An arginine on a loop, just past a helix lined with asparagines, marks the site on stage III sporulation protein D from a Clostridiales bacterium where this nanobody is modelled to sit. All structures and changes in binding described here are computed, and none is measured.

Target sequence: MSILSRPENLANYIINTRSTIRKTAIHFELSKSTVHIDVSKKLKAINMGLYRQVKEILDFNFDQRNIRGGEATKQKYLKLRNKVG

Starting nanobody: QVQLVESGGGLVQAGGSLRLSCAASGFTVSSNIMRWYRQAPGKEREWVAAISSGDGYTYYADSVKGRFTISRDNAKNTVYLQMNSLKPEDTAVYYCNVVYMINPYLYVEYWGQGTQVTVSA

The two are predicted to dock like this:
Amino acid sequence: MSILSRPENLANYIINTRSTIRKTAIHFELSKSTVHIDVSKKLKAINMGLYRQVKEILDFNFDQRNIRGGEATKQKYLKLRNKVG
Amino acid sequence: QVQLVESGGGLVQAGGSLRLSCAASGFTVSSNIMRWYRQAPGKEREWVAAISSGDGYTYYADSVKGRFTISRDNAKNTVYLQMNSLKPEDTAVYYCNVVYMINPYLYVEYWGQGTQVTVSA
Repeated sequence: MSILSRPENLANYIINTRSTIRKTAIHFELSKSTVHIDVSKKLKAINMGLYRQVKEILDFNFDQRNIRGGEATKQKYLKLRNKVG
Repeated sequence: QVQLVESGGGLVQAGGSLRLSCAASGFTVSSNIMRWYRQAPGKEREWVAAISSGDGYTYYADSVKGRFTISRDNAKNTVYLQMNSLKPEDTAVYYCNVVYMINPYLYVEYWGQGTQVTVSA
């Protein structure tokens, strides 16, 4: 058994939930820039395998973001549909 | 007690197939991220495959894509790695890994003892 670092915690959350950096930052009570640095720069130096798994998800989520009309209204529906487990 | 027990390793000729099993106890495999890693002598441990909780999204290292398949059997609480078209470069000790969420902010990981896979030319 070993305790994972914060970059690894963030990575495993993203891999398991396929969440965006923004949603991950909200969940962990961190800034978006902190999450981004952790799962890109720091994670790549610590664990390339997790980095590659996260990068696949972030690339997928970025492509979905190209549907611009949905970003602004997404905030309004989070409170209605958010079932935090 | 969280425990992971790998089995199914052995000696196989290049081009052959092998299925590894990881029997889990102390947690539910479908509720956690399960991974396979491997380590060849004198090299760093490298990630091979992962399957996420719930819906079971699968992820593979580039070196094994199209040849290896990770799966699970929830009734047996077991994770598998089906290895096809094996190459001598796949020779390694293969480890099962679970990432267990202690709370929403903190994960820990557990490792099995490993099972040896040897692929002869």

Numbering runs sequentially along each chain, without an antibody scheme. Every swap is in the nanobody, and each variant is compared with the parent sequence, the best design up to that point.

Q: In CDR2, Ser52 grazes target Ile15 and Asn16, and Tyr57 rests on target Arg18. Is Ser52Tyr + Tyr57Trp predicted to be beneficial, detrimental or neutral?

A: Strongly detrimental. No reliable binding position emerges. Both swaps add bulk, which may crowd the loop against the target.

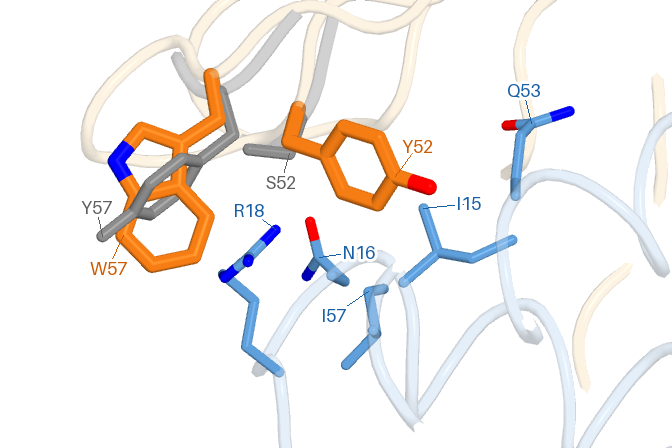
Ser52Tyr + Tyr57Trp on the parent's pose near target Ile15, Asn16 and Arg18, with old side chains gray, new ones orange and target residues blue. Dashes in these pictures mark polar contacts in a single prediction; the text goes by what most predictions agree on, which may be fewer bonds.

Q: CDR2's Tyr59 hydrogen-bonds to target Arg18 and the Ile15 backbone while lying against Ile15, Gln53, Glu56 and Ile57. In CDR3, Val99 touches target Asn12, and Tyr107 covers Asn9, Asn12 and Tyr13, its backbone bonding to Leu4 and Asn9. Does Tyr59Glu + Val99Gln + Tyr107Gln leave predicted binding intact?

A: No, it impairs it severely, leaving the complex uncertain. Flexible polar chains probably cannot replace two broad rings, and glutamate may repel target Glu56.

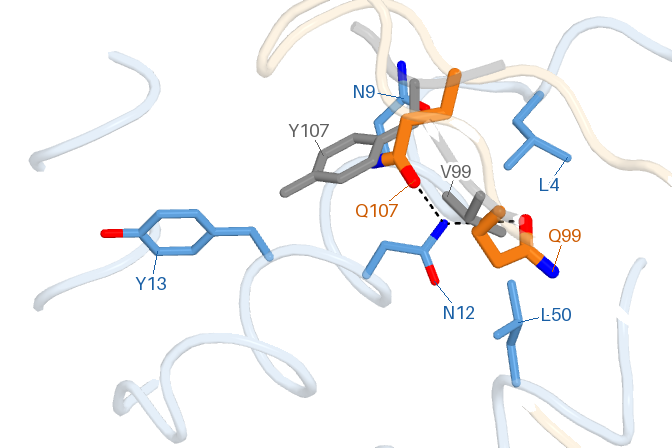
Val99Gln and Tyr107Gln near target Leu4, Asn9, Asn12 and Tyr13.

Q: Ser52 only brushes target Ile15 and Asn16, while Tyr107 lies across Asn9, Asn12 and Tyr13. Would Ser52Asn + Tyr107Phe be a stronger or a weaker candidate?

A: Weaker, the prediction says. Yet Asn52 gains a hydrogen bond to the target's Ile15 backbone, and Phe107 keeps all the tyrosine's contacts. The contacts do not explain the decline.

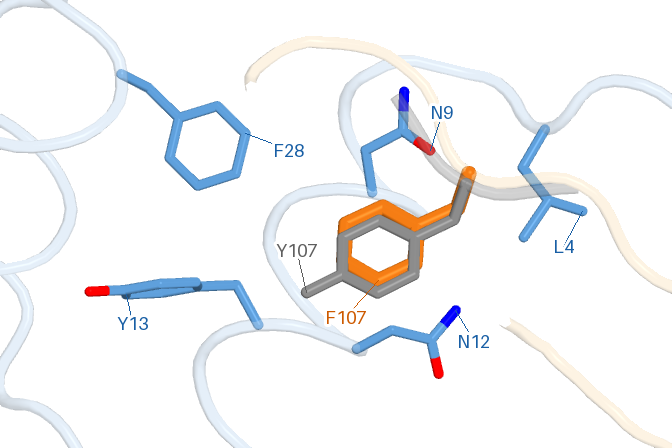
Tyr107Phe beside target Asn9, Asn12 and Tyr13.

Q: Tyr57 leans on target Arg18, and CDR3's Tyr110 on target Met1. Is Tyr57Thr + Tyr110Leu expected to increase affinity?

A: No, a large decrease is expected, with no dependable pose. Rings offer flat faces to arginine and methionine, and losing either could be the cause.

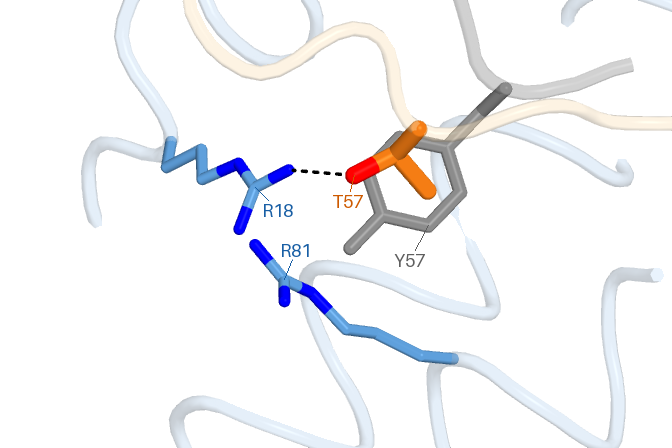
Tyr57Thr with target Arg18 and Arg81.

Q: In CDR3, Tyr100 has no lasting target contact, and Val108 sits against target Met1, Ser2 and Ile3. Does Tyr100Phe + Val108Gly hurt binding?

A: No, it is predicted to help, and this becomes the parent sequence. Phe100 just reaches target Met1, and Gly108 skims Met1 through Leu4. Glycine's flexibility or the less polar ring may suit this end of the target, though such light contacts settle little.

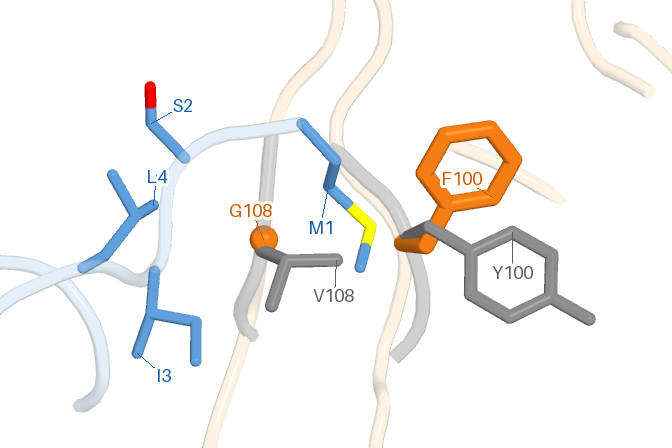
Tyr100Phe + Val108Gly beside target Met1 through Leu4.

Q: CDR3's Ile102 touches target Met1, and Tyr107 now spans target Leu4, Asn9, Asn12 and Tyr13. Would Ile102Leu + Tyr107Ser strengthen the grip?

A: No, the modelled grip is far weaker and the placement unreliable. Leucine is a modest change, so the likelier cause is serine leaving the ring's broad patch uncovered.

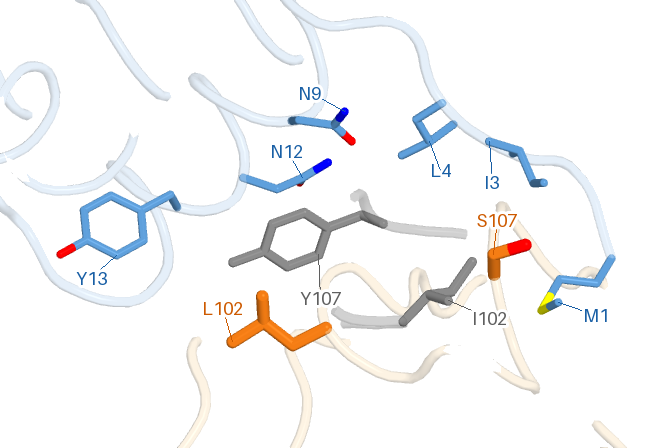
Ile102Leu + Tyr107Ser on the parent's pose near target Met1, Leu4, Asn9, Asn12 and Tyr13.

Q: Val99 meets target Asn12, with Tyr107 over Leu4, Asn9, Asn12 and Tyr13. CDR3's Glu109 touches target Leu4 and pairs backbones with Ser2. Which label fits Val99Leu + Tyr107Phe + Glu109Asp: beneficial, detrimental or neutral?

A: Detrimental, by a wide predicted margin, with no trustworthy complex. Phe107 kept its contacts earlier, so suspicion falls on leucine crowding target Asn12 or the shorter aspartate missing Leu4.

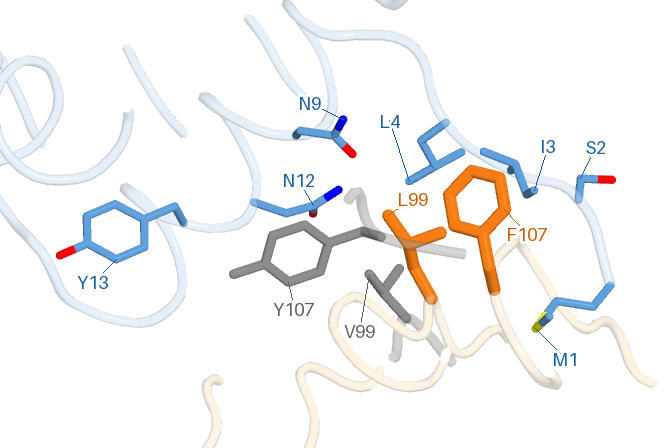
Val99Leu and Tyr107Phe on the parent's pose near target Leu4, Asn9, Asn12 and Tyr13.

Q: Tyr57 and Tyr59 both engage target Arg18, and Tyr59 also reaches Ile15, Gln53, Glu56 and Ile57. Does binding survive Tyr57Asn + Tyr59Arg?

A: No, predicted binding falls sharply and no clear pose remains. Two rings disappear, and the new positive charge may be unwelcome beside target Arg18.

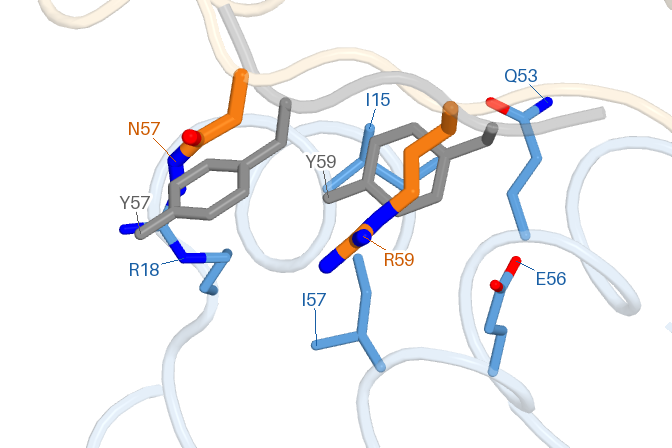
Tyr57Asn + Tyr59Arg near target Ile15, Arg18 and Glu56.

Q: CDR2's Ser53 hydrogen-bonds to target Asn16 through backbone and side chain, Tyr57 contacts target Arg18, and Tyr110 contacts Met1. Would Ser53Asn + Tyr57Asp + Tyr110Val make a stronger or a weaker candidate?

A: Much weaker, it seems from the prediction, which cannot place it firmly. Aspartate could in principle pair with arginine, but apparently does not offset the lost rings and altered hydrogen-bond geometry.

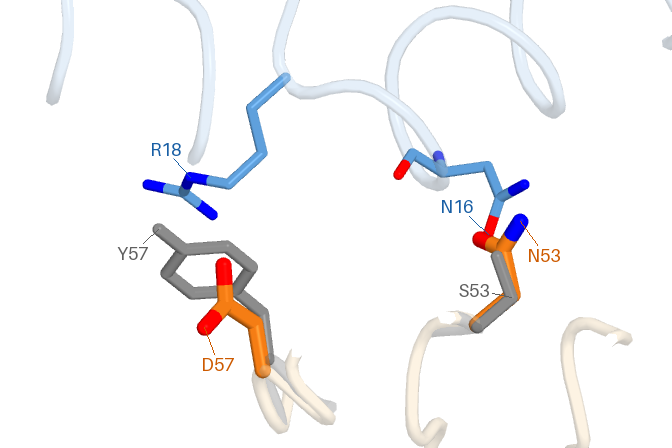
Ser53Asn and Tyr57Asp on the parent's pose beside target Asn16 and Arg18.

Q: Tyr57 lies along target Arg18, and Gly108 lightly contacts target Met1 through Leu4. Should Tyr57Leu + Gly108Val raise affinity?

A: No, a decrease is expected. Leu57 still touches target Arg18, and Val108 regains Met1, Ser2 and Ile3, but the nanobody's Tyr59 stops packing against target Ile15. Leucine may support that neighbour less well, although undoing the glycine could also contribute.

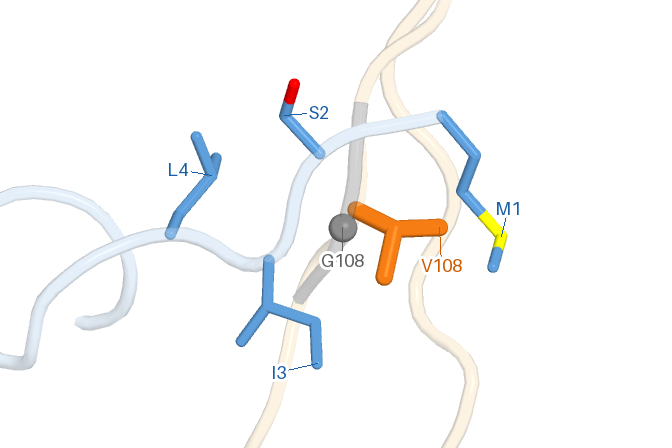
Gly108Val beside target Met1 through Leu4.

Q: Tyr107 covers target Leu4, Asn9, Asn12 and Tyr13, next to the lightly engaged Gly108. Does Tyr107Phe + Gly108Val harm binding?

A: No, it helps in the model, and both swaps enter the parent sequence. Phe107 trades target Tyr13 for Phe28 and loses its backbone bond to Asn9, while Val108 settles on Ile3.

The rest of CDR3 shifts too. Val99 gains target Leu4, Met101 gains Asn16, Pro104 moves its backbone bond from His27 to Asn9, and Tyr105 releases Asn9 and Phe28. A ring without a hydroxyl may suit this arrangement. Both swaps appeared in losing variants, so their companions evidently matter.

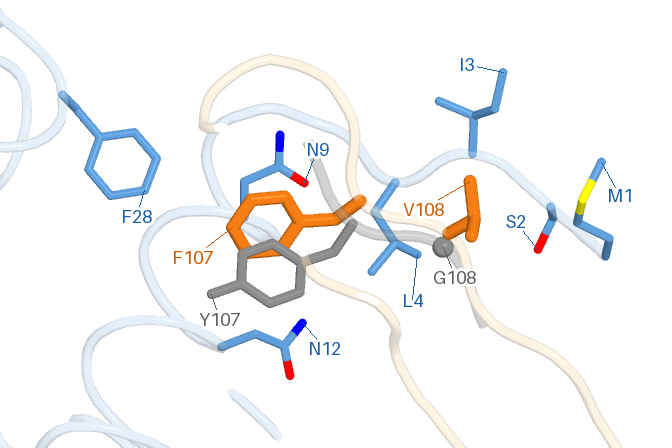
Tyr107Phe + Gly108Val near target Ile3, Leu4, Asn9, Asn12 and Phe28.

Q: CDR1's Ile33 now contacts target Ile15, as does Tyr59, which also hydrogen-bonds to that residue's backbone and to Arg18. Would Ile33Lys + Tyr59Phe tighten the grip?

A: No, the computed grip weakens greatly and the pose becomes doubtful. Phenylalanine lacks the hydroxyl for those bonds, and lysine brings charge to a nonpolar contact. Either could be responsible.

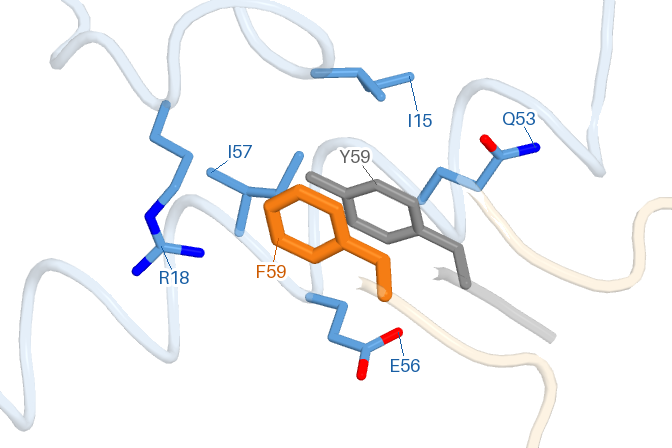
Tyr59Phe near target Ile15, Arg18, Gln53 and Ile57.

Q: CDR2's Thr58 makes no steady contact, Val99 touches target Leu4 and Asn12, and CDR3's Leu106 touches target Ile3. Is Thr58Ile + Val99Ala + Leu106Gln beneficial, detrimental or neutral?

A: Beneficial, as predicted, and all three join the parent sequence. Ile58 stays off the target, Ala99 grazes Asn12, and Gln106 grazes Asn9.

The nanobody's Pro104 returns its backbone bond from target Asn9 to His27, Tyr105 takes over Phe28 from it, and Phe107 recovers its backbone bond to Asn9, while Met101 leaves Asn16. The gain may come from CDR3 reseating, but no one swap can be credited.

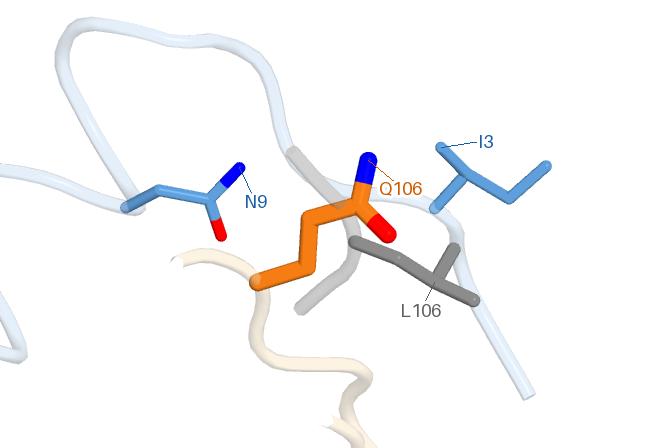
Leu106Gln near target Ile3 and Asn9.

Q: Ile33 now rests on target Asn12 and Asn16, and Gln106 is only just in reach of Asn9. Does Ile33Leu + Gln106Leu preserve binding?

A: No, it badly impairs predicted binding. Leu33 keeps both contacts and adds target Ile15, and Leu106 still brushes Asn9, so lost contacts are not the explanation. Altered branching at 33 or an exposed greasy chain at 106 might be.

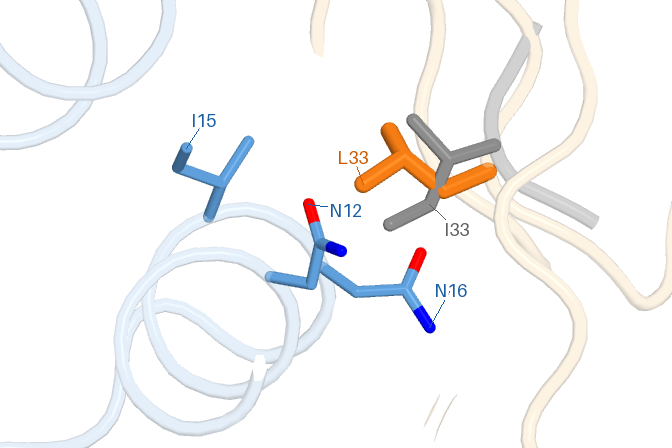
Ile33Leu beside target Asn12, Ile15 and Asn16.

Q: CDR3's Tyr105 lies on target Phe28, and Phe107 on Asn9, Asn12 and Tyr13. Would Tyr105Phe + Phe107Thr be the stronger or the weaker candidate?

A: Weaker, by prediction. Phe105 leaves target Phe28 and bonds to Asn9 through its backbone. Thr107 hydrogen-bonds to target Asn9 and the Leu4 backbone but abandons Asn12 and Tyr13. The nanobody's Val108 gains Ile3, while Pro104 loses His27. The new bonds seem a poor exchange for ring packing.

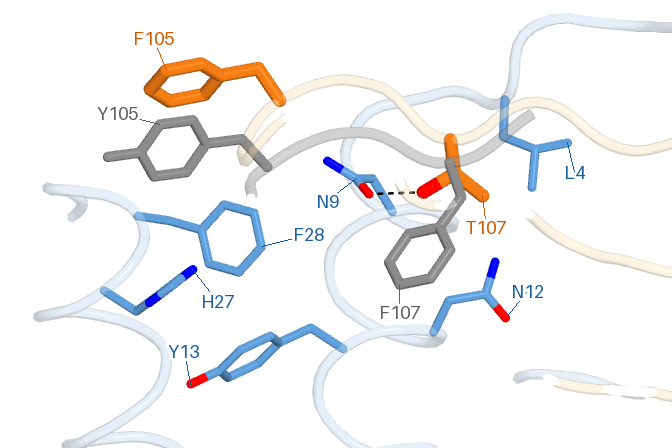
Tyr105Phe + Phe107Thr near target Asn9, Asn12, Tyr13 and Phe28.

Q: Ile33 contacts target Asn12 and Asn16, Gln106 skims Asn9, and Phe107 covers Asn9, Asn12 and Tyr13. Is Ile33Tyr + Gln106Asn + Phe107Leu expected to increase affinity?

A: No, a steep decrease is expected, without a credible pose. Tyrosine may be too large at 33, and leucine may cover the helix less well than a flat ring.

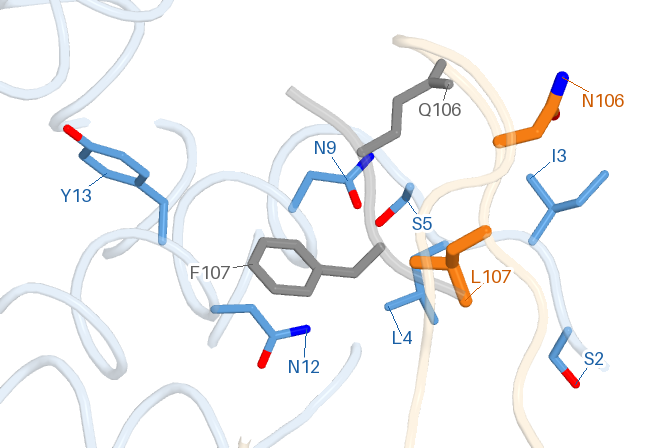
Gln106Asn and Phe107Leu on the parent's pose near target Asn9, Asn12 and Tyr13.

The best design carries Thr58Ile + Val99Ala + Tyr100Phe + Leu106Gln + Tyr107Phe, with Val108 restored. It is predicted to bind far better than the start, with a confidently modelled interface.

Final nanobody: QVQLVESGGGLVQAGGSLRLSCAASGFTVSSNIMRWYRQAPGKEREWVAAISSGDGYIYYADSVKGRFTISRDNAKNTVYLQMNSLKPEDTAVYYCNVAFMINPYQFVEYWGQGTQVTVSA

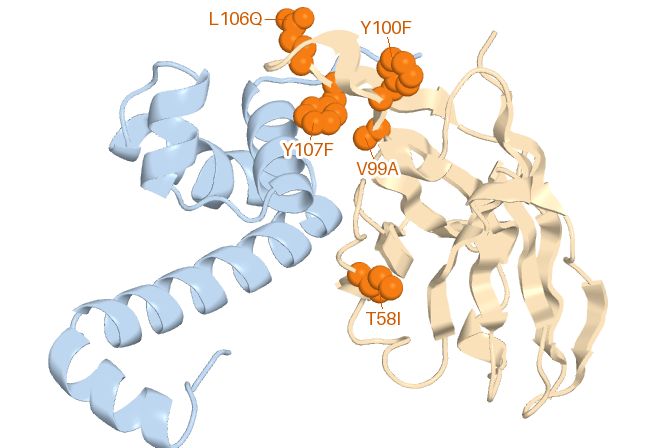
The final complex, with the target pale blue, the nanobody pale orange and side chains that differ from the start as orange spheres.

The predictions favor aromatic rings at both ends of the target's asparagine-lined helix. Around target Ile15 and Arg18, they favor tyrosines at nanobody positions 57 and 59, the latter supplying hydrogen bonds as well as packing. Over target Asn9, Asn12 and Tyr13, they favor phenylalanine or tyrosine at 107.

In between, compact nanobody side chains fare best: Ile33, Ser52, Ser53, and alanine or valine at 99. The nanobody's Arg35 bonds to target Asn12 and Gln53, and framework Trp47 lies on Gly49 and Gln53, though neither was varied. CDR3 completes the interface, with Pro104 and Tyr105 at target His27 and Phe28, and Val108, Glu109 and Tyr110 along the target's first residues.

The predictions discourage replacing the rings at 57, 59 or 107 with small, aliphatic or charged chains, enlarging 52 or 99, and changing Ile33. An extra hydrogen bond or contact is no guarantee of a predicted gain. Because every variant combines swaps, each preference is an inference.